Mutating a minibinder against a lytic transglycosylase domain-containing protein

The target, from Enterobacterales: MKRAVFFLLIMAFNARAGGFCFNAAGNKYHIDPLLLRAIAEVESGLNPSAINLNKHHGKIISIDYGVMQINSTHLPELQSMGITRDRLLQNPCLNIQVGAWILARQLAYGGVRWDSVGAYNAGFALHGQTARLKYSRTVYQHYKSLLLAERGIRL

The starting binder, a 92-residue miniprotein: SPVIRRILLFIHMASQFDDDDDENAKFFDDFQKALKAESKKTLKKLYKIFLDLFNGGNKKSLKKSIEKFVKKLPDDSDLKKSLKKFIKRILN

Predicted structure:
Amino acid sequence: MKRAVFFLLIMAFNARAGGFCFNAAGNKYHIDPLLLRAIAEVESGLNPSAINLNKHHGKIISIDYGVMQINSTHLPELQSMGITRDRLLQNPCLNIQVGAWILARQLAYGGVRWDSVGAYNAGFALHGQTARLKYSRTVYQHYKSLLLAERGIRL
Amino acid sequence: SPVIRRILLFIHMASQFDDDDDENAKFFDDFQKALKAESKKTLKKLYKIFLDLFNGGNKKSLKKSIEKFVKKLPDDSDLKKSLKKFIKRILN
């Protein structure tokens, strides 16, 4: 009985200790950790087990995985780096680092602007401008709240 | 430069949402030009101040550190002018 309770506490602690590495990911990819956390809140509500099916005319065209909702279109490139779907779901820190890597590429391509943050969700297709704006406004509201709560910065 | 990009990302995201605001665009453009004109040594010092913010700092500590940094810049520095505007717009 005492050993079973000890195992439960260790498992819970290890899950949290391996958890959400927003600071490390932000430092590695030169992004504000609170912007990464804002995206994670919008994408999954900080749920490392989140899976969402993207459908077109009833067919699954892609799947989003984990806390940062990594799209399956990235899997061929990620697999060449040893990063599998299962690792993205089982390791939230890895998932956050992959999300930060994707966002850094969007910012490099589209410039340092909110539209490039919108491309995290909707890509840079010409038809995607409204979707990018809607997504970036939602992320902005989360980011604004985090800035106030964590840094005392009122936008 | 990744250093310049990270600083500009924060400043842009923390200013105002509307990318089409002419005053916001001018502030950001002026800041970007000022950062690009600076030495790597000066940029490294400024970046350490923003790293402290990103690693758990707050408005009060950031404002104090930026004010000290600004005092060491030449009076005709474009970076000094941009950082004073940053303090007023975001850290007041």

In the starting complex, the binder's first helix lay across a largely hydrophobic stretch of the target, from His30 and Ile31 past Leu107 and Val112 to Trp114, Val117 and Tyr143. The loop after that helix reached target Ser136, Arg137 and Tyr140. Binder residues 53 to 59 made a second patch against target Asn27, Asp32, Pro33 and the loop beginning after Arg151.

All structures and binding outcomes here were predicted by computer, not measured. Each variant was built on and compared with the reference, the best design up to that point. Mutations always refer to the binder.

1. Leu9→Val shortened a first-helix side chain that touched target Ile31, Leu107 and Val112. The change was predicted to be harmless, though no gain, and the starting design remained the reference. Valine reached only Val112, which suggests that a smaller hydrophobic group was enough here.

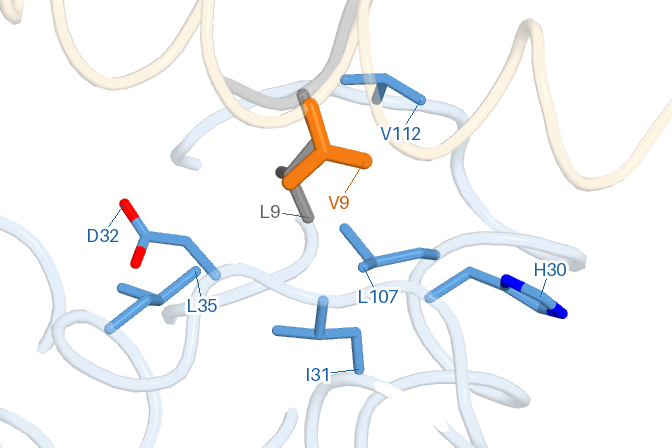
Leu9→Val near target Ile31, Leu107 and Val112, with the old side chain gray, the new one orange and target residues blue. In every panel, a dashed line is a polar contact in that particular model; the description keeps to bonds found in a majority of the models.

2. Leu53→Asn and Leu91→Met came together. Leu53, in the third helix, rested against target Arg151, while Leu91, in the last helix, only grazed target Ile153. Predicted binding was far weaker, and the pair was dropped. No reliable complex emerged. Asparagine may be a poor partner for the hydrocarbon stem of arginine, but neither mutation was tested alone.

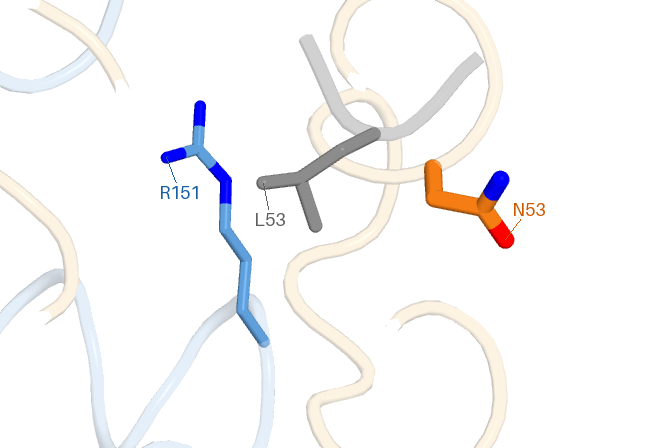
Leu53→Asn beside target Arg151, with the variant overlaid on the reference pose.

3. Leu9→Phe placed an aromatic ring where leucine met target Ile31, Leu107 and Val112. Predicted affinity was essentially unchanged, so the reference stood. The ring also reached target Asp32 and Leu35, but binder Arg6 lost its hydrogen bonds to the backbone of target Gly26 and Ile31. The gains and losses may have cancelled.

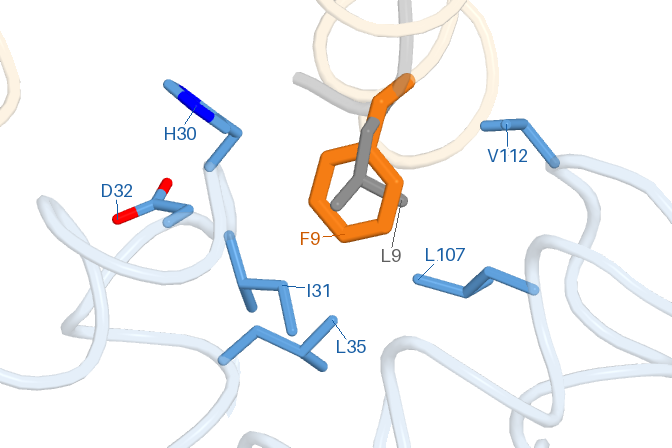
Leu9→Phe among target Ile31, Asp32, Leu35, Leu107 and Val112.

4. Asn55→His altered a loop residue that hydrogen-bonded to target Asn27. This variant scored far below the reference and was set aside. Its placement on the target was uncertain. Histidine can form hydrogen bonds too, but its larger ring may not reproduce the geometry of the small amide.

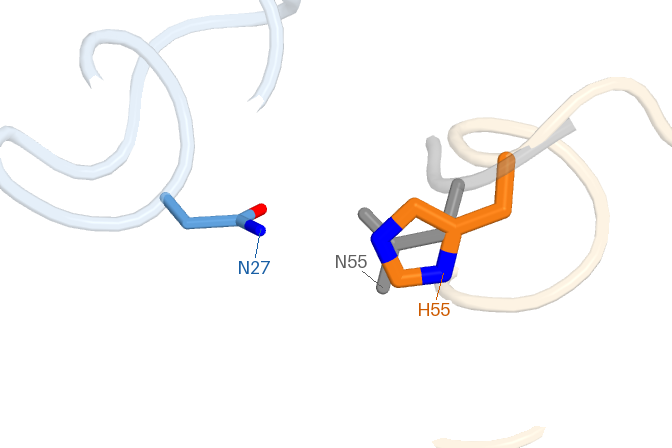
Asn55→His next to target Asn27.

5. Arg6→Asn was paired with Phe17→Pro. In the first helix, Arg6 hydrogen-bonded to target Asn27 and the backbone of Gly26 and Ile31, and leaned on His30. In the following loop, Phe17 touched target Trp114, Leu133, Ser136, Arg137 and Tyr140. Computed binding went up, and this variant became the reference. Asn6 stayed against His30 and hydrogen-bonded to its backbone, while Pro17 kept phenylalanine's partners except Leu133. Binder Ser15 gained a backbone hydrogen bond to Trp114, Gln16 met Tyr140, and Asp18 took over Leu133. Proline restricts the backbone and may have settled the loop, although the credit cannot be divided between the mutations.

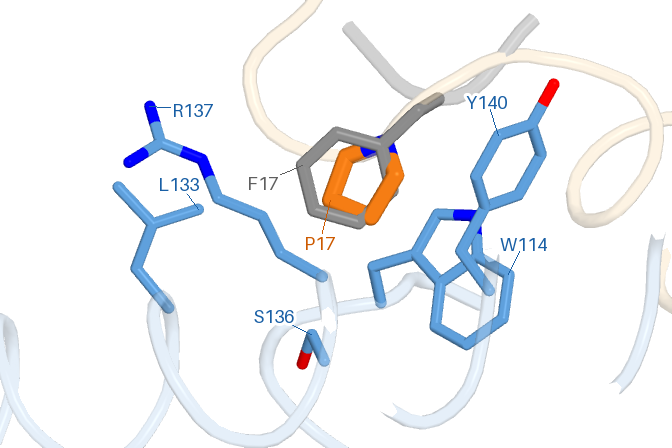
Phe17→Pro among target Trp114, Leu133, Ser136, Arg137 and Tyr140.

6. Ala14→Glu lengthened a residue at the end of the first helix that lightly brushed target Tyr140 and Leu155. It was predicted to be very harmful and was not kept. The model found no dependable binding arrangement. A long, charged side chain probably fitted badly in these hydrophobic surroundings.

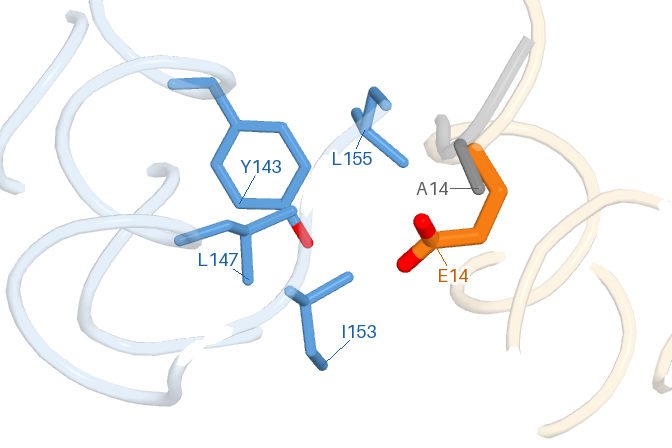
Ala14→Glu near target Tyr143, Leu147, Ile153 and Leu155.

7. Leu9→Trp put the largest side chain at the position facing target Ile31, Leu107 and Val112. Predicted affinity was much lower, leaving the reference in place. The complex could not be modelled with confidence. Since valine and phenylalanine had been tolerated in the starting design, tryptophan likely exceeded the space available.

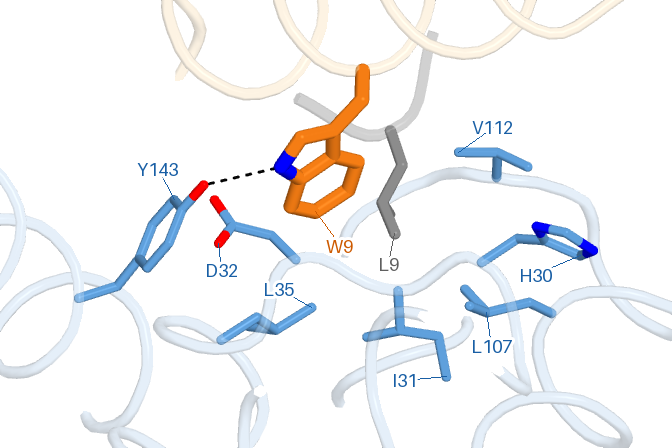
Leu9→Trp near target Ile31, Leu35, Leu107, Val112 and Tyr143.

8. Ser15→Glu and Pro17→His both changed the loop after the first helix. The Ser15 backbone hydrogen-bonded to target Trp114, and Pro17 lay against Trp114, Ser136, Arg137 and Tyr140. The pair scored below the reference and was discarded. Both new residues made backbone hydrogen bonds to Tyr140, and His17 also bonded to Ser136. However, the Trp114 bond and Arg137 contact disappeared, and binder Gln16 and Asp18 lost their partners. The loop seems to have shifted into a less favorable position, through either mutation or both.

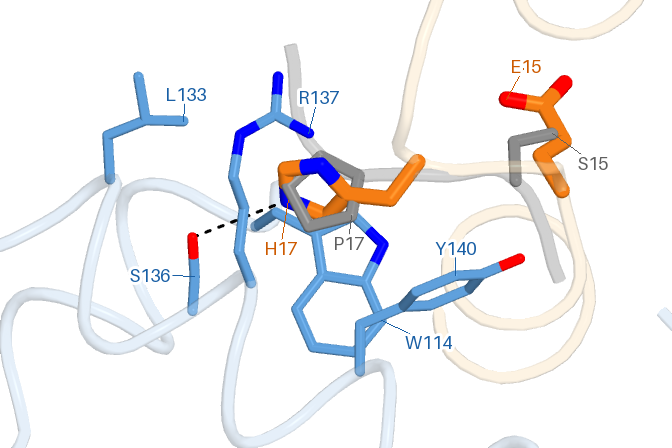
Ser15→Glu and Pro17→His beside target Trp114, Ser136, Arg137 and Tyr140.

9. Met13→Tyr and Phe54→Trp enlarged a residue in each patch. Met13, in the first helix, sat among target Arg113, Trp114, Val117 and Tyr143, and Phe54, in the third, covered target Asp32 and Pro33. Computed binding fell sharply, and neither was retained. Tyr13 exchanged Arg113 for Leu35, Trp54 spread onto His30 and Ile31, and binder His12 gained a hydrogen bond to the Trp114 backbone. These added contacts do not explain the drop, though crowding by either ring is possible.

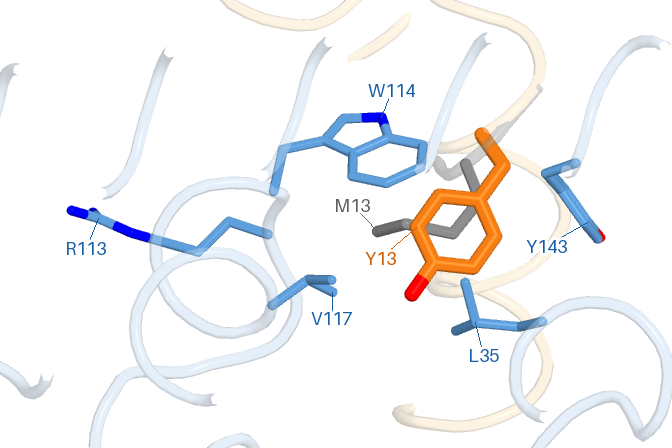
Met13→Tyr among target Leu35, Arg113, Trp114, Val117 and Tyr143.

10. Phe54→Gln, made alone, replaced the ring over target Asp32 and Pro33 with a polar amide. Predicted binding was stronger, and the mutation joined the reference. Glutamine touched the same residues, and binder Met13 now reached target Leu35. An amide may suit the neighborhood of a charged aspartate better than a hydrophobic ring, although no new hydrogen bond appeared.

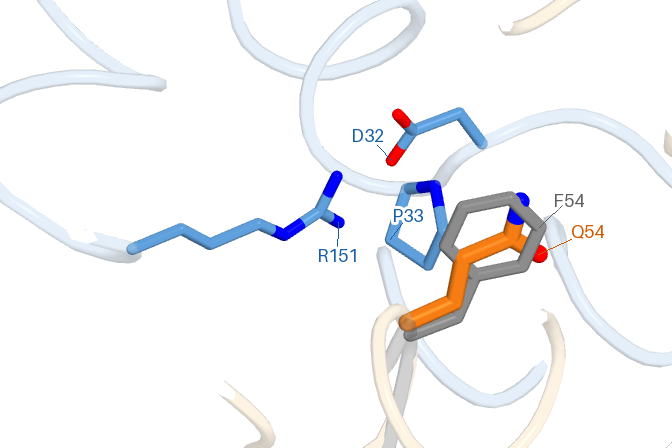
Phe54→Gln beside target Asp32, Pro33 and Arg151.

11. Met13→Phe swapped out the flexible side chain that contacted target Leu35, Arg113, Trp114, Val117 and Tyr143. The mutation was predicted to be harmful, so methionine stayed. The ring gained Val112 but lost Tyr143, and binder Leu9 came away from Leu35. A rigid ring probably could not follow this pocket's shape as methionine did.

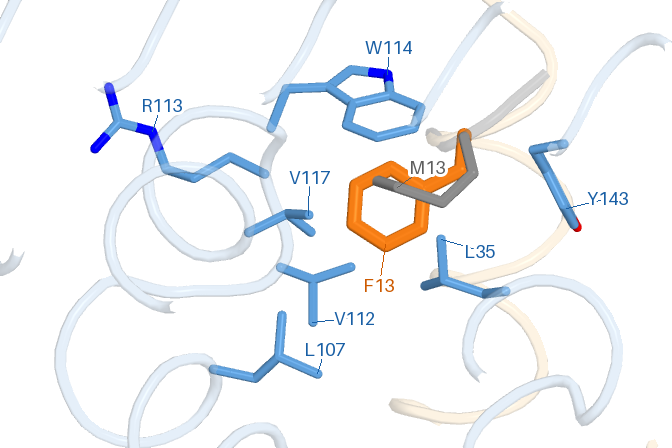
Met13→Phe among target Leu35, Val112, Trp114, Val117 and Tyr143.

12. Leu51→Ile and Leu53→Ala both lay in the third helix, where Leu51 skimmed target Asn27 and Leu53 rested on target Arg151. Predicted affinity was far lower, and the reference was unchanged. Ile51 remained marginal. Ala53 and binder Gln54 made backbone hydrogen bonds to Arg151, but the leucine packing was gone and Gln54 left Pro33. Together with variant 2, this hinted that Leu53 mattered, though both tests included a second mutation.

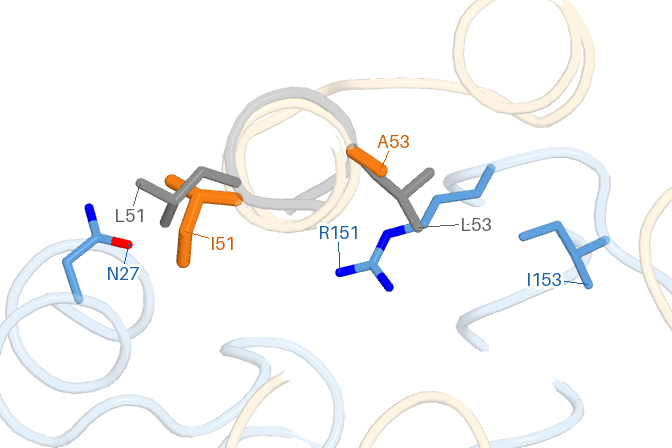
Leu51→Ile and Leu53→Ala near target Asn27, Arg151 and Ile153.

13. His12→Tyr enlarged a first-helix residue lying against target Val112. Computed binding went down, and histidine was retained. Tyrosine still touched Val112, but binder Met13 lost target Leu35. The bigger ring may have nudged the helix out of its preferred seat.

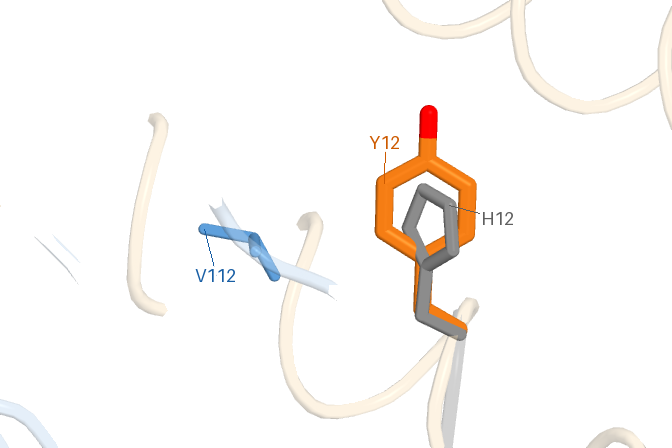
His12→Tyr beside target Val112.

14. Asn6→Val removed the amide that touched target His30 and hydrogen-bonded to its backbone. The variant scored above the reference and replaced it. Valine kept the contact without the bond, and binder Tyr47 also lost its hydrogen bond to His30. Meanwhile, binder Phe10 settled against target Leu147 and Ile153. Giving up those polar links may have let the helix pack more closely.

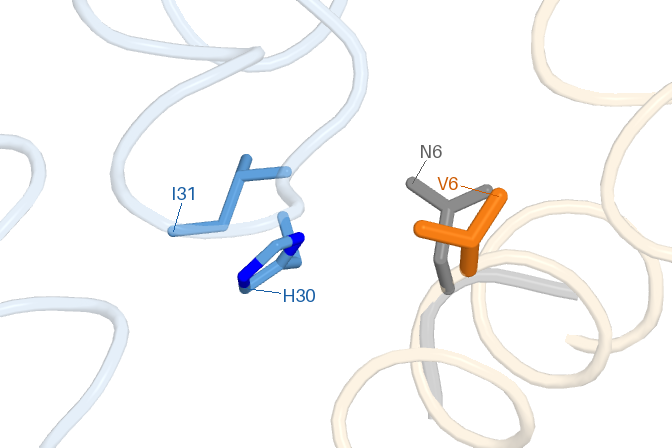
Asn6→Val next to target His30 and Ile31.

15. Leu9→Asn was combined with His12→Tyr. In the current reference, Leu9 touched target Ile31, Leu35, Leu107 and Val112, while His12 lay against Val112 and Arg113 and hydrogen-bonded with Val112 and Trp114. Predicted binding was much weaker, and the pair was abandoned. Asn9 kept only Val112, Tyr12 lost the hydrogen bonds, and binder Arg5, Phe10 and Leu53 also lost contacts. Tyrosine alone had cost less in an earlier reference, so a polar group at the hydrophobic position 9 probably added to the loss.

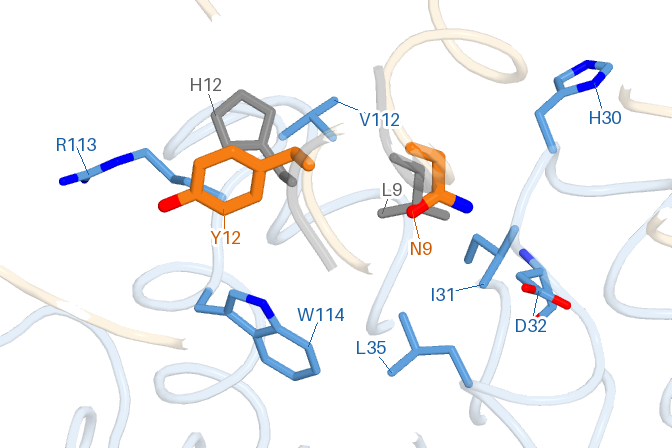
Leu9→Asn and His12→Tyr near target Ile31, Leu35, Val112, Arg113 and Trp114.

16. Met13→Phe was tried again, now alongside Val6, with methionine still contacting target Leu35, Arg113, Trp114, Val117 and Tyr143. Predicted affinity was lower, and the mutation was not carried forward. The ring reached Leu107 and Val112 but again missed Tyr143. Binder Leu9 lost Leu35, His12 its bond to Trp114, and Leu53 its contact with Ile153, supporting the idea of a shape mismatch.

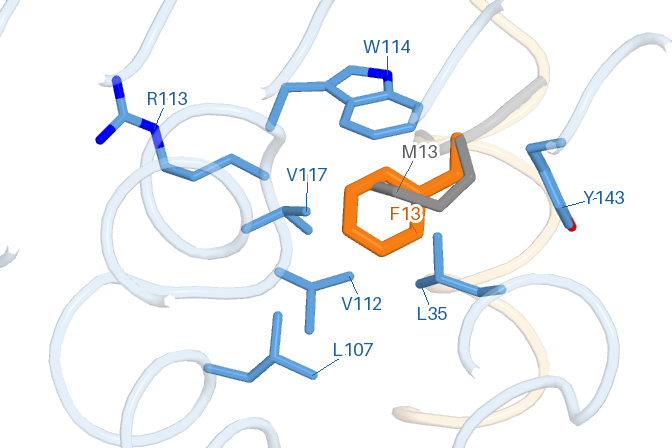
Met13→Phe among target Leu35, Leu107, Val112, Trp114, Val117 and Tyr143.

17. Met13→Asp put a short, charged side chain in the pocket formed by target Leu35, Arg113, Trp114, Val117 and Tyr143. It was predicted to be severely harmful, and the reference held. No trustworthy pose was obtained. Aspartate would likely underfill the pocket and bury a charge among mostly hydrophobic groups.

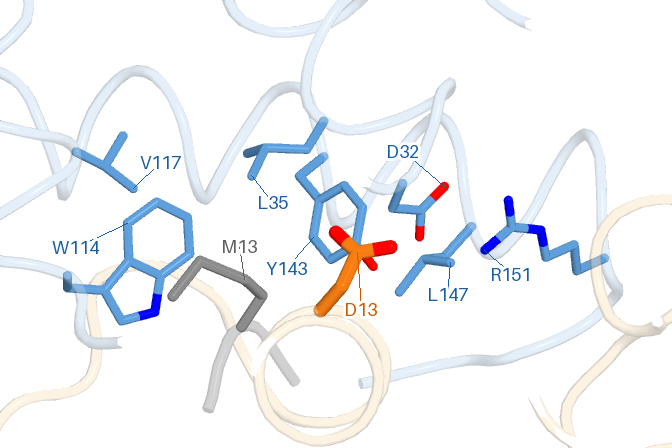
Met13→Asp near target Leu35, Trp114, Val117 and Tyr143, with the variant overlaid on the reference pose.

The best design overall was variant 14, carrying Arg6→Val (by way of asparagine), Phe17→Pro and Phe54→Gln. Its predicted binding was far stronger than that of the start, and its interface was modelled with confidence.

Its sequence: SPVIRVILLFIHMASQPDDDDDENAKFFDDFQKALKAESKKTLKKLYKIFLDLQNGGNKKSLKKSIEKFVKKLPDDSDLKKSLKKFIKRILN

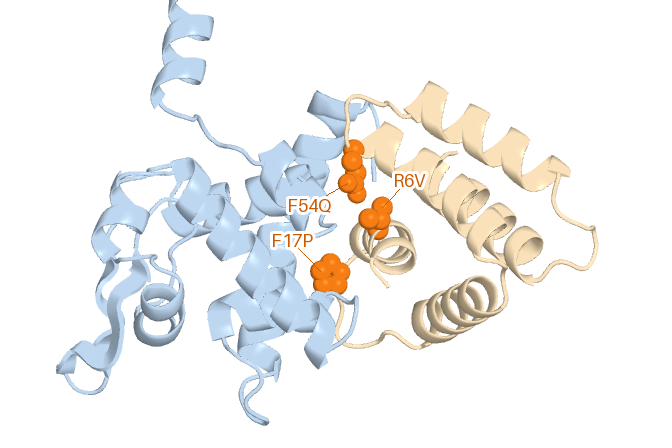
The whole final complex, with the target pale blue, the binder pale orange and the side chains that differ from the start as orange spheres.

Against this target, the predictions favor a closely fitting, mostly hydrophobic first helix. It needs a flexible methionine at position 13, reaching target Trp114, Val117 and Tyr143, and a medium-sized hydrophobic residue at 9, near Leu107 and Val112. Valine at 6, histidine at 12 and a small alanine at 14 suit this face, with Phe10 resting on target Leu147 and Ile153. In the next loop, Ser15 and Pro17 are favored against target Trp114 and Tyr140, though neither was tested in isolation. The second patch prefers glutamine at 54 over target Asp32 and Pro33, asparagine at 55 to bond with Asn27, and probably leucine at 53 against Arg151.

The predictions argue against acidic residues at 13 or 14, aromatic rings at 13, tryptophan and probably polar residues at 9, tyrosine at 12 and histidine at 55. Extra contacts or hydrogen bonds alone are no sign of a better design, since several variants gained them while computed binding fell.